Side-chain recognition between a minibinder and a helicase ATP-binding domain

The starting design was a helical minibinder of 63 residues, set against a chordate helicase ATP-binding domain-containing protein.

Target sequence: MGNETRDAIRSVMENIQLFFKLKPEHEECLINILNGGDVVALLLNGFGKSLIYQLLPLVSEKLGRPKAGKAIVVIVSPLVALMEDQVKEAEKLGLCAAQLGVHNDQDIMVGYYSLIFGSPESWILNPKWRAMLASTLYQDNLVAMVVDEAHVAYKW

Starting binder sequence: KLTKTDKVLIKIMIRMAKDGDEARTIIKSAKRRKAEAEDEGDDDSVAFYESLIEALQDKLKSQ

Modelled complex:
């Protein structure tokens, strides 16, 4: 199980032309998320954290999950100003990525996007997104809900 | 009635509220949204906001 996931990570990174070795702590984070089977809230520090959530949907799909449609990762981030750049970064790796309130709501709801960025307020204060997360599609295809704590790093 | 993802969202909000000021800001917004949900008869959202508010208030008391 761990070896299969490690092989999938290596294969995905090679396919998207990332020819460096992933840090052991980031590799273990991916393995733990992908082996857990449940939706998991994660704390990401400031070191190469984007790569963890960018690789998650790709590695999940390489492992054959979900059986239909895209693997979906929800990112909860306090820094709305950074989300446009985070979407662009994901697109450079070939991912479909969206920001709540910016990209088309229906496309988000039907599972077109692999990465969905939103502020804590957007995720909790808008009932349609909570209802979406409860839908059969999201229950089946959601790999993880990830917390991006970029502002924690600047407070050190 | 809280879904699995509702419970995860509450856990996330508790973690992201790193200090009392952030927790109080989230509580204020949640109380406003709860009142709106009550006016709309949206019992599921009321239950979600009640649980979120209670969890954050408990966190403030333990700090």
């Amino acid at each position: 199980m761990g070896n299969e996931t490690r092989d999938a990570i290596r294969s995905v990174m090679e396919n998207i032309q990332l020819f460096f070795k992933l840090k052991p702590e980031h590799e273990e984070c991916l393995i733990n998320i992908l082996n857990g089977g449940d939706v998991v809230a994660l704390l990401l520090n400031g070191f190469g954290k984007s790569l963890i959530y960018q690789l998650l949907p790709l590695v999940s799909e390489k492992l054959g999950r979900p059986k239909a449609g895209k693997a979906i990762v929800v990112i909860v981030s306090p820094l709305v100003a950074l989300m446009e750049d985070q979407v662009k970064e994901a697109e450079k790796l070939g991912l479909c990525a969206a920001q709540l309130g910016v990209h088309n709501d229906q496309d988000i709801m039907v599972g077109y996007y692999s990465l969905i960025f939103g502020s804590p307020e957007s995720w909790i204060l808008n009932p349609k997104w909570r209802a979406m997360l409860a839908s059969t599609l999201y229950q089946d295809n959601l790999v993880a809900m990830v917390v991006d704590e970029a502002h924690v790093a600047y407070k050190w | 009635k809280l879904t699995k993802t509702d419970k995860v969202l509450i856990k996330i909000m508790i973690r992201m509220a790193k200090d009392g000021d952030e927790a109080r800001t989230i509580i204020k917004s949640a109380k406003r949204r709860k009142a709106e949900a009550e006016d709309e008869g949206d019992d599921d959202s009321v239950a979600f906001y009640e649980s979120l508010i209670e969890a954050l208030q408990d966190k403030l008391k333990s700090q």

The binder's first helix laid Thr5, Val8, Leu9, Ile12, Met13 and Met16 along a hydrophobic target surface that included Val76, Pro120, Ile124, Leu133, Met145 and Val147. Binder Asp6 and Lys18 formed salt bridges with target Arg130 and Glu149, respectively. Arg33 of the second helix met target Leu125, while Ser45, Phe48 and Tyr49 of the third gathered around target Ile124 and Arg130.

All structures and binding effects described here were predicted by a model, and none is an experimental observation. Each mutant was made from the best design so far, the incumbent, and compared with it.

1. Asp6Pro underperformed the starting design in silico. The first-helix aspartate had paired with target Arg130, whereas proline found no lasting partner and the binder shifted on the target. Both the lost charge and proline's tendency to disturb helices may have contributed.

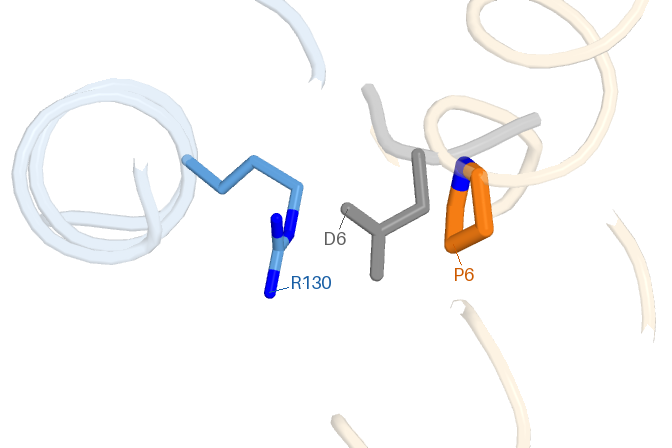
Asp6Pro beside target Arg130, with the old side chain in gray, the new one in orange and the target in blue. The close-ups each come from a single predicted structure, whose polar contacts are dashed; the text counts only contacts that most of the models share.

2. Phe48Ile was less likely to bind, by the model. Isoleucine still rested against target Ile124 and Arg130, but binder Asp6 lost its salt bridge and binder Tyr49 its hydrogen bond to the target backbone. A flat ring at this third-helix position may have supported the surrounding polar contacts better than a branched side chain.

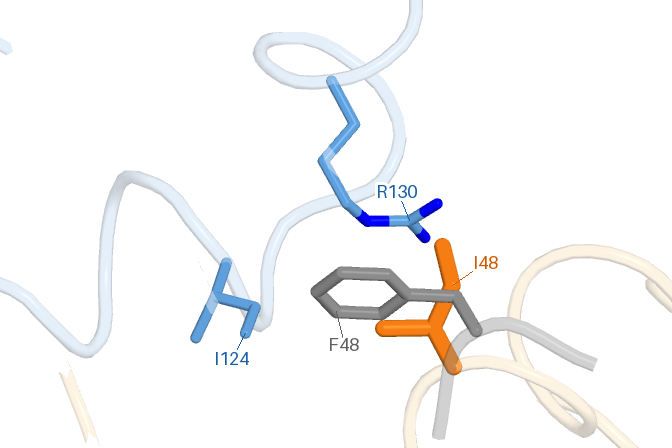
Phe48Ile with target Ile124 and Arg130.

3. With Tyr49Lys, also in the third helix, the design underperformed in silico. Tyrosine had hydrogen-bonded to the backbone of target Ile124, but lysine only grazed target Leu125, and binder Ser45 lost its bond to target Arg130. The flexible, charged chain was apparently a poor substitute for a hydroxyl held on a rigid ring.

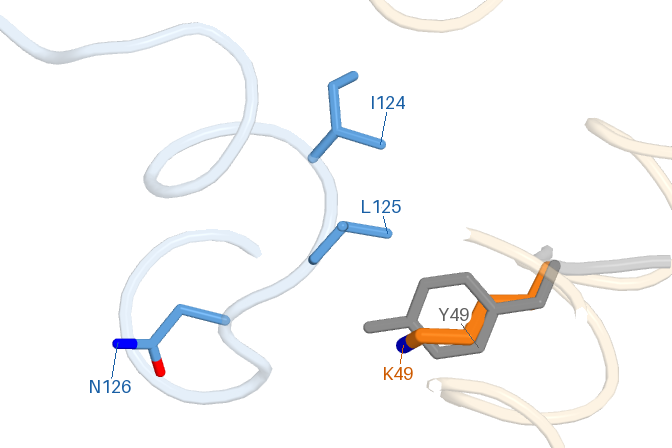
Tyr49Lys beside target Ile124, Leu125 and Asn126.

4. Thr5Tyr made binding less likely, by the model. Near the start of the first helix, threonine had touched target Leu133 and Met145. Tyrosine kept Met145 but exchanged Leu133 for target Gln139 and Leu142, suggesting that the long ring did not fit where threonine had sat.

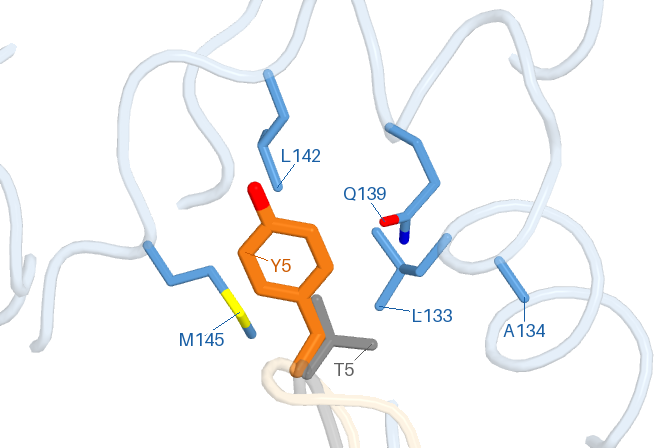
Thr5Tyr among target Leu133, Ala134, Gln139, Leu142 and Met145.

5. Met16Phe performed about as well as the incumbent in silico. At the far end of the first helix, phenylalanine covered target Val76, Pro78, Pro120 and Val147, just as methionine had. This nonpolar patch seemed to accept a ring without rewarding it, and the starting design remained the incumbent.

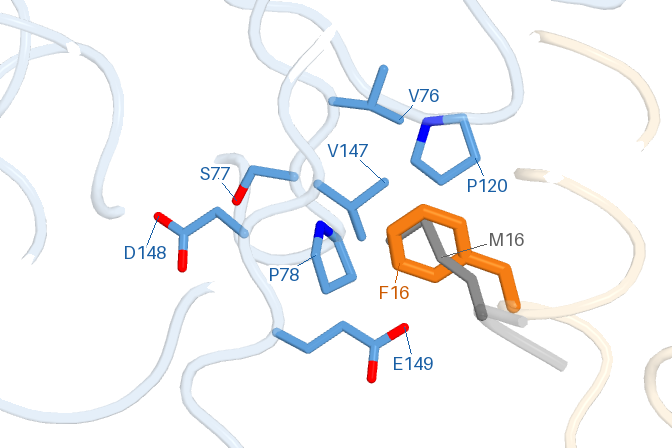
Met16Phe with target Val76, Pro78, Pro120 and Val147.

6. Phe48Tyr outperformed the incumbent in silico and was carried forward. Tyrosine preserved the packing against target Ile124 and Arg130 and added a hydrogen bond to the Ile124 backbone, which binder Tyr49 gave up. Binder Thr5 also gained a hydrogen bond to target Gln139, while binder Leu9 and Ile12 reached target Leu133 and Ile124, respectively. The added hydroxyl plausibly anchored the ring and helped the first helix settle.

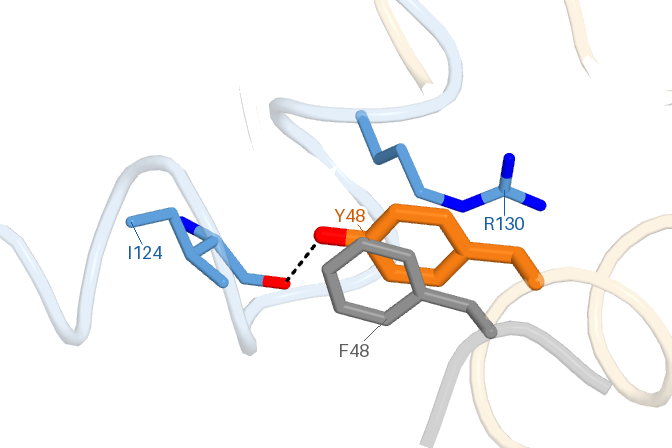
Phe48Tyr beside target Ile124 and Arg130.

7. Asp6Tyr was far less likely to bind than the new incumbent, by the model. The ring lay against target Arg130 and Ala134, but the salt bridge was gone, and a new hydrogen bond from binder Tyr49 to that arginine did not compensate. Together with the proline mutant, this pointed to a need for negative charge opposite Arg130.

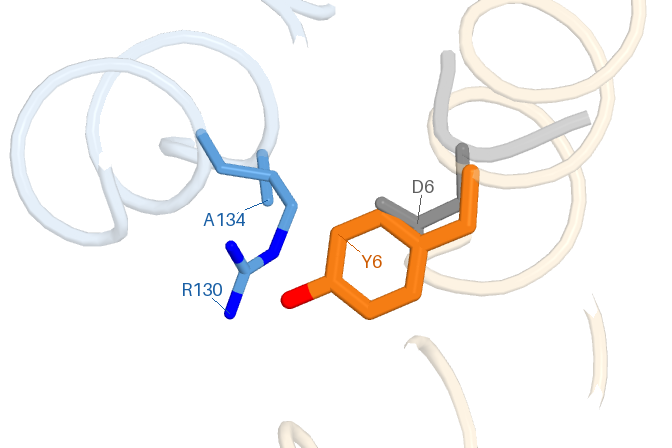
Asp6Tyr with target Arg130 and Ala134.

8. Tyr49Ser underperformed by a wide margin in silico. In this incumbent, the tyrosine both leaned on target Leu125 and hydrogen-bonded to its backbone, whereas serine held no persistent contact. Although serine also bears a hydroxyl, it was presumably too short to deliver it, and it offered no ring for packing.

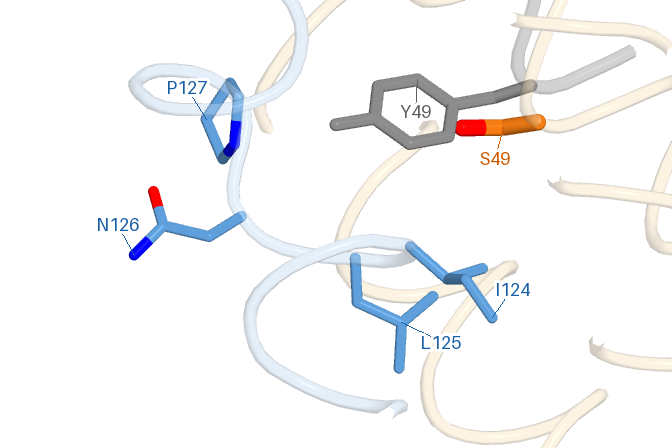
Tyr49Ser near target Ile124, Leu125, Asn126 and Pro127.

9. By the model, Tyr48His lowered the likelihood of binding. Histidine kept the hydrogen bond to the backbone of target Ile124 and added another to target Arg130, but it no longer packed against Ile124. Binder Leu9 and Ile12 lost hydrophobic contacts too. Extra hydrogen bonding by the smaller, more polar ring apparently could not repay the lost packing.

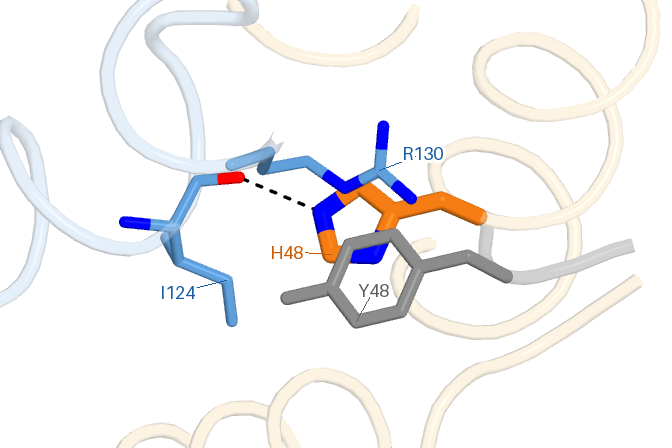
Tyr48His with target Ile124 and Arg130.

10. Met13Gln left the likelihood of binding about the same, by the model, and was not retained. The first-helix glutamine stayed against target Ile124 but let go of Pro120. Binder Ile12 traded target Ile124 for target Ala41, and binder Lys4 formed a salt bridge with target Asp38, so gains may have offset losses.

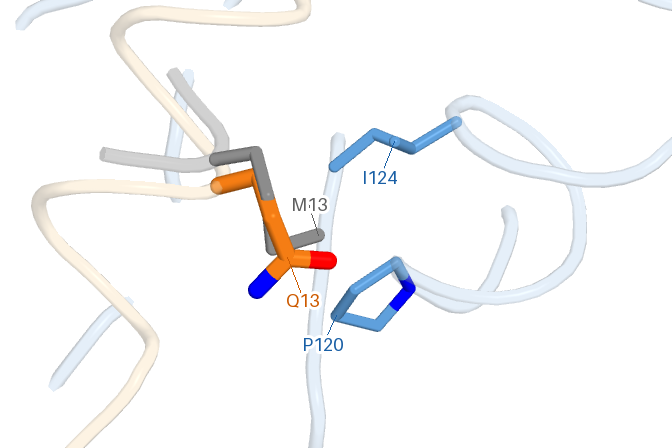
Metionine-to-glutamine substitution Met13Gln beside target Pro120 and Ile124.

11. The Ser45Ile mutant underperformed in silico. Serine had hydrogen-bonded from the third helix to target Arg130, while isoleucine, lacking a hydroxyl, settled against target Pro127. The bond to arginine seemed worth more than this nonpolar contact, even with a new salt bridge between binder Lys4 and target Asp38.

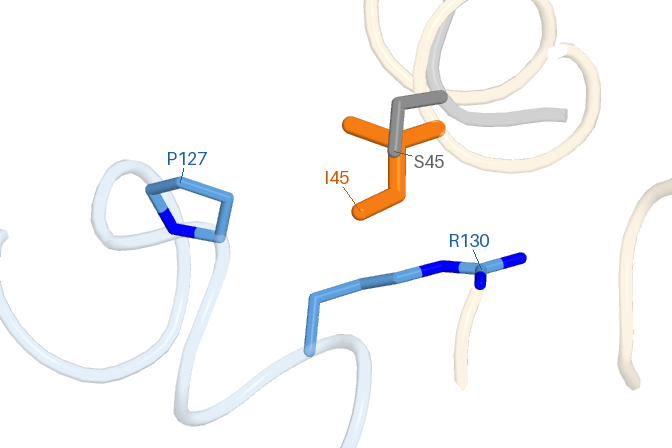
Ser45Ile with target Pro127 and Arg130.

12. Leu52Ile roughly matched the incumbent in silico and was set aside. The third-helix leucine had packed against target Ile124, whereas its isomer only brushed Ile124 and Leu125, and binder Leu9 lost touch with target Trp123. Close packing at position 52 therefore appeared to matter little.

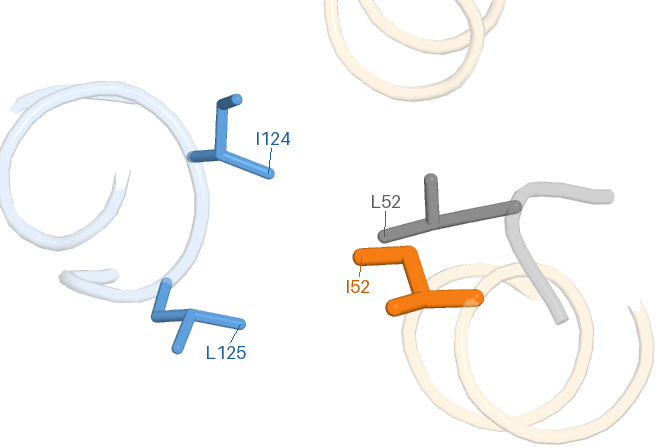
Leu52Ile near target Ile124 and Leu125.

13. Tyr48Lys made the design far less likely to bind, by the model. The binder could not be placed reliably, so no new contacts could be assigned. A reasonable inference was that lysine gave up both ring packing and the backbone hydrogen bond while bringing positive charge toward target Arg130.

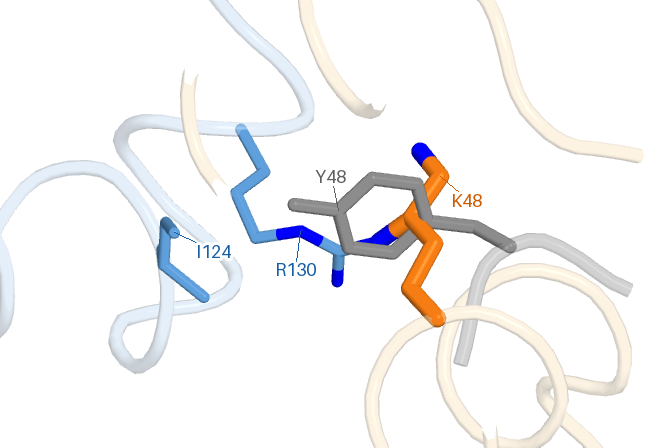
Tyr48Lys with target Ile124 and Arg130.

14. In silico, Leu9Val greatly underperformed the incumbent. From the first helix, leucine had reached target Trp123, Ile124, Leu133 and Met145, of which valine kept only Ile124 and Met145. Binder Ile12 and Tyr49 also lost packing. Valine was hydrophobic enough but probably too short to fill this part of the interface.

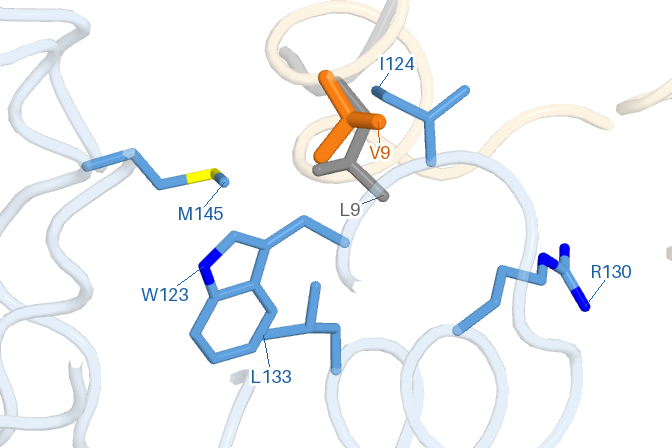
Leu9Val among target Trp123, Ile124, Arg130, Leu133 and Met145.

15. Ala17Val was more likely to bind, by the model, and joined Phe48Tyr in the incumbent. Neither residue, in the loop after the first helix, maintained contact with the target. Elsewhere, binder Glu22 came close to the like-charged target Glu121, and binder Tyr49 stopped packing against target Leu125. These contacts did not explain the gain.

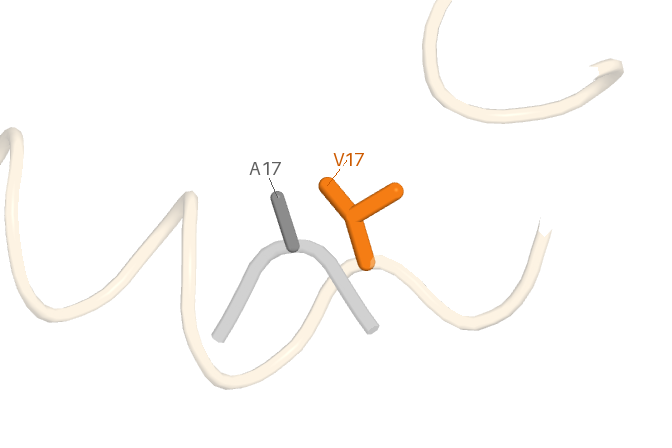
Ala17Val, with no target residue near enough to be drawn.

16. Met16Phe, repeated on this newer incumbent, underperformed in silico. The ring kept target Pro78, Pro120 and Val147 but this time missed Val76. Binder Thr5 lost its hydrogen bond to target Gln139, and binder Ile12 parted from target Met145. Since the same substitution had been neutral earlier, the fit of the rigid ring seemed to depend on the rest of the binder.

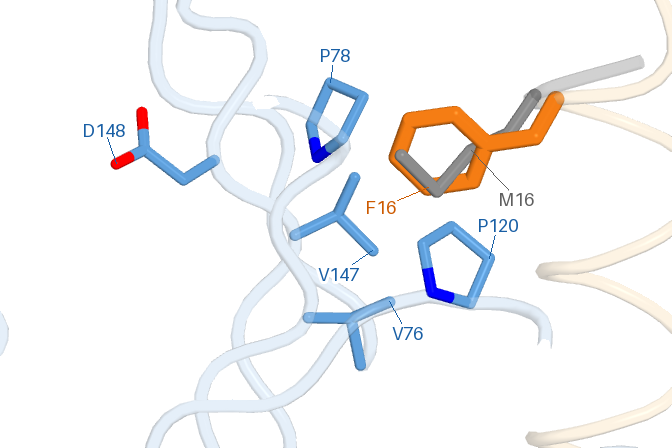
Met16Phe among target Val76, Pro78, Pro120, Val147 and Asp148.

17. Thr5Leu outperformed the incumbent by a wide margin in silico and replaced it. Leucine gave up the hydrogen bond to target Gln139, kept Leu133 and extended to Ala134. Binder Leu9 meanwhile exchanged target Trp123 and Leu133 for Arg130. A medium-sized aliphatic chain probably suited this nonpolar stretch of target helix better than polar threonine or bulky tyrosine, and leucine's preference for helices may have helped.

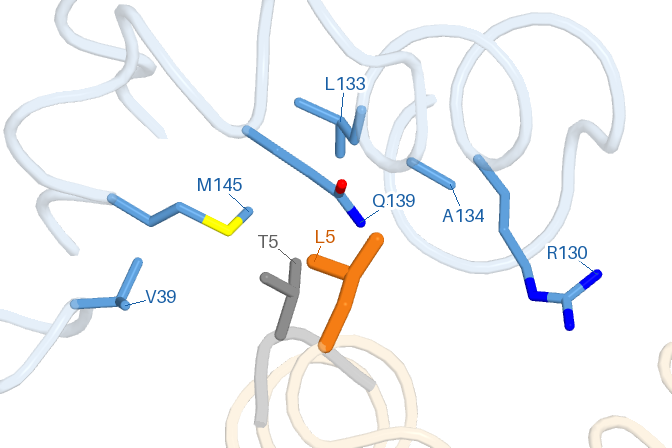
Thr5Leu with target Arg130, Leu133, Ala134, Gln139 and Met145.

18. Val8Arg was about as likely to bind as the incumbent, by the model, and was not adopted. The first-helix valine had touched target Val40, and arginine lay against both target Val39 and Val40. Its aliphatic stem presumably stood in for valine while its charged tip stayed in solvent.

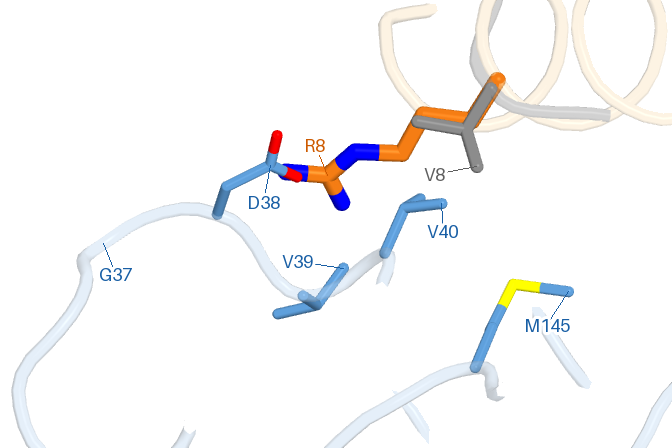
Val8Arg beside target Asp38, Val39, Val40 and Met145.

The best design overall was Thr5Leu/Ala17Val/Phe48Tyr. It was far more likely to bind than the starting design, by the model, and its interface was predicted with confidence.

Final binder sequence: KLTKLDKVLIKIMIRMVKDGDEARTIIKSAKRRKAEAEDEGDDDSVAYYESLIEALQDKLKSQ

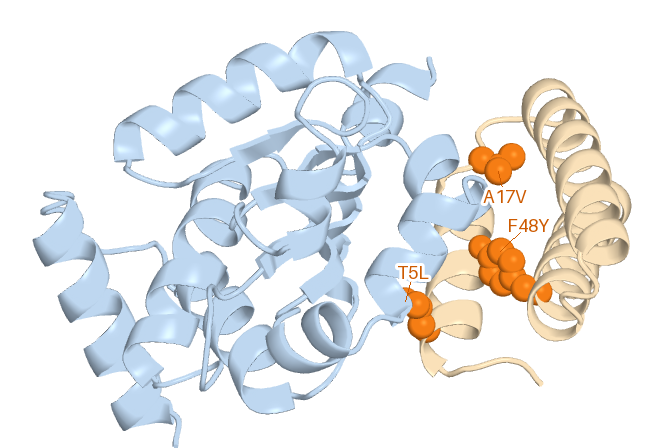
The final complex, with the target in pale blue, the binder in pale orange and the side chains that differ from the start as orange spheres.

Taken together, the predictions favored a binder that covered the target's hydrophobic surface with well-sized aliphatic side chains. On the first helix, this meant leucine at positions 5 and 9, alongside the untested Ile12 and a methionine at 16 that phenylalanine never bettered. Around target Arg130, they favored aspartate at binder position 6 for a salt bridge and serine at 45 for a hydrogen bond. Tyrosines were preferred at binder positions 48 and 49, where they reached the backbone of target Ile124 and Leu125. Valine was favored at binder position 17 for no evident interfacial reason, while positions 8, 13 and 52 each tolerated the alternative tried.

The predictions argued against removing the binder's charge at 6, shortening the leucine at 9, placing tyrosine at 5 or trading the hydroxyl at 45 for a hydrophobic group. They also disfavored replacing the tyrosines at 48 and 49 with smaller or positively charged residues. New contacts were no assurance of better predicted binding when they came at the expense of the polar links to target Arg130 or the packing around target Ile124.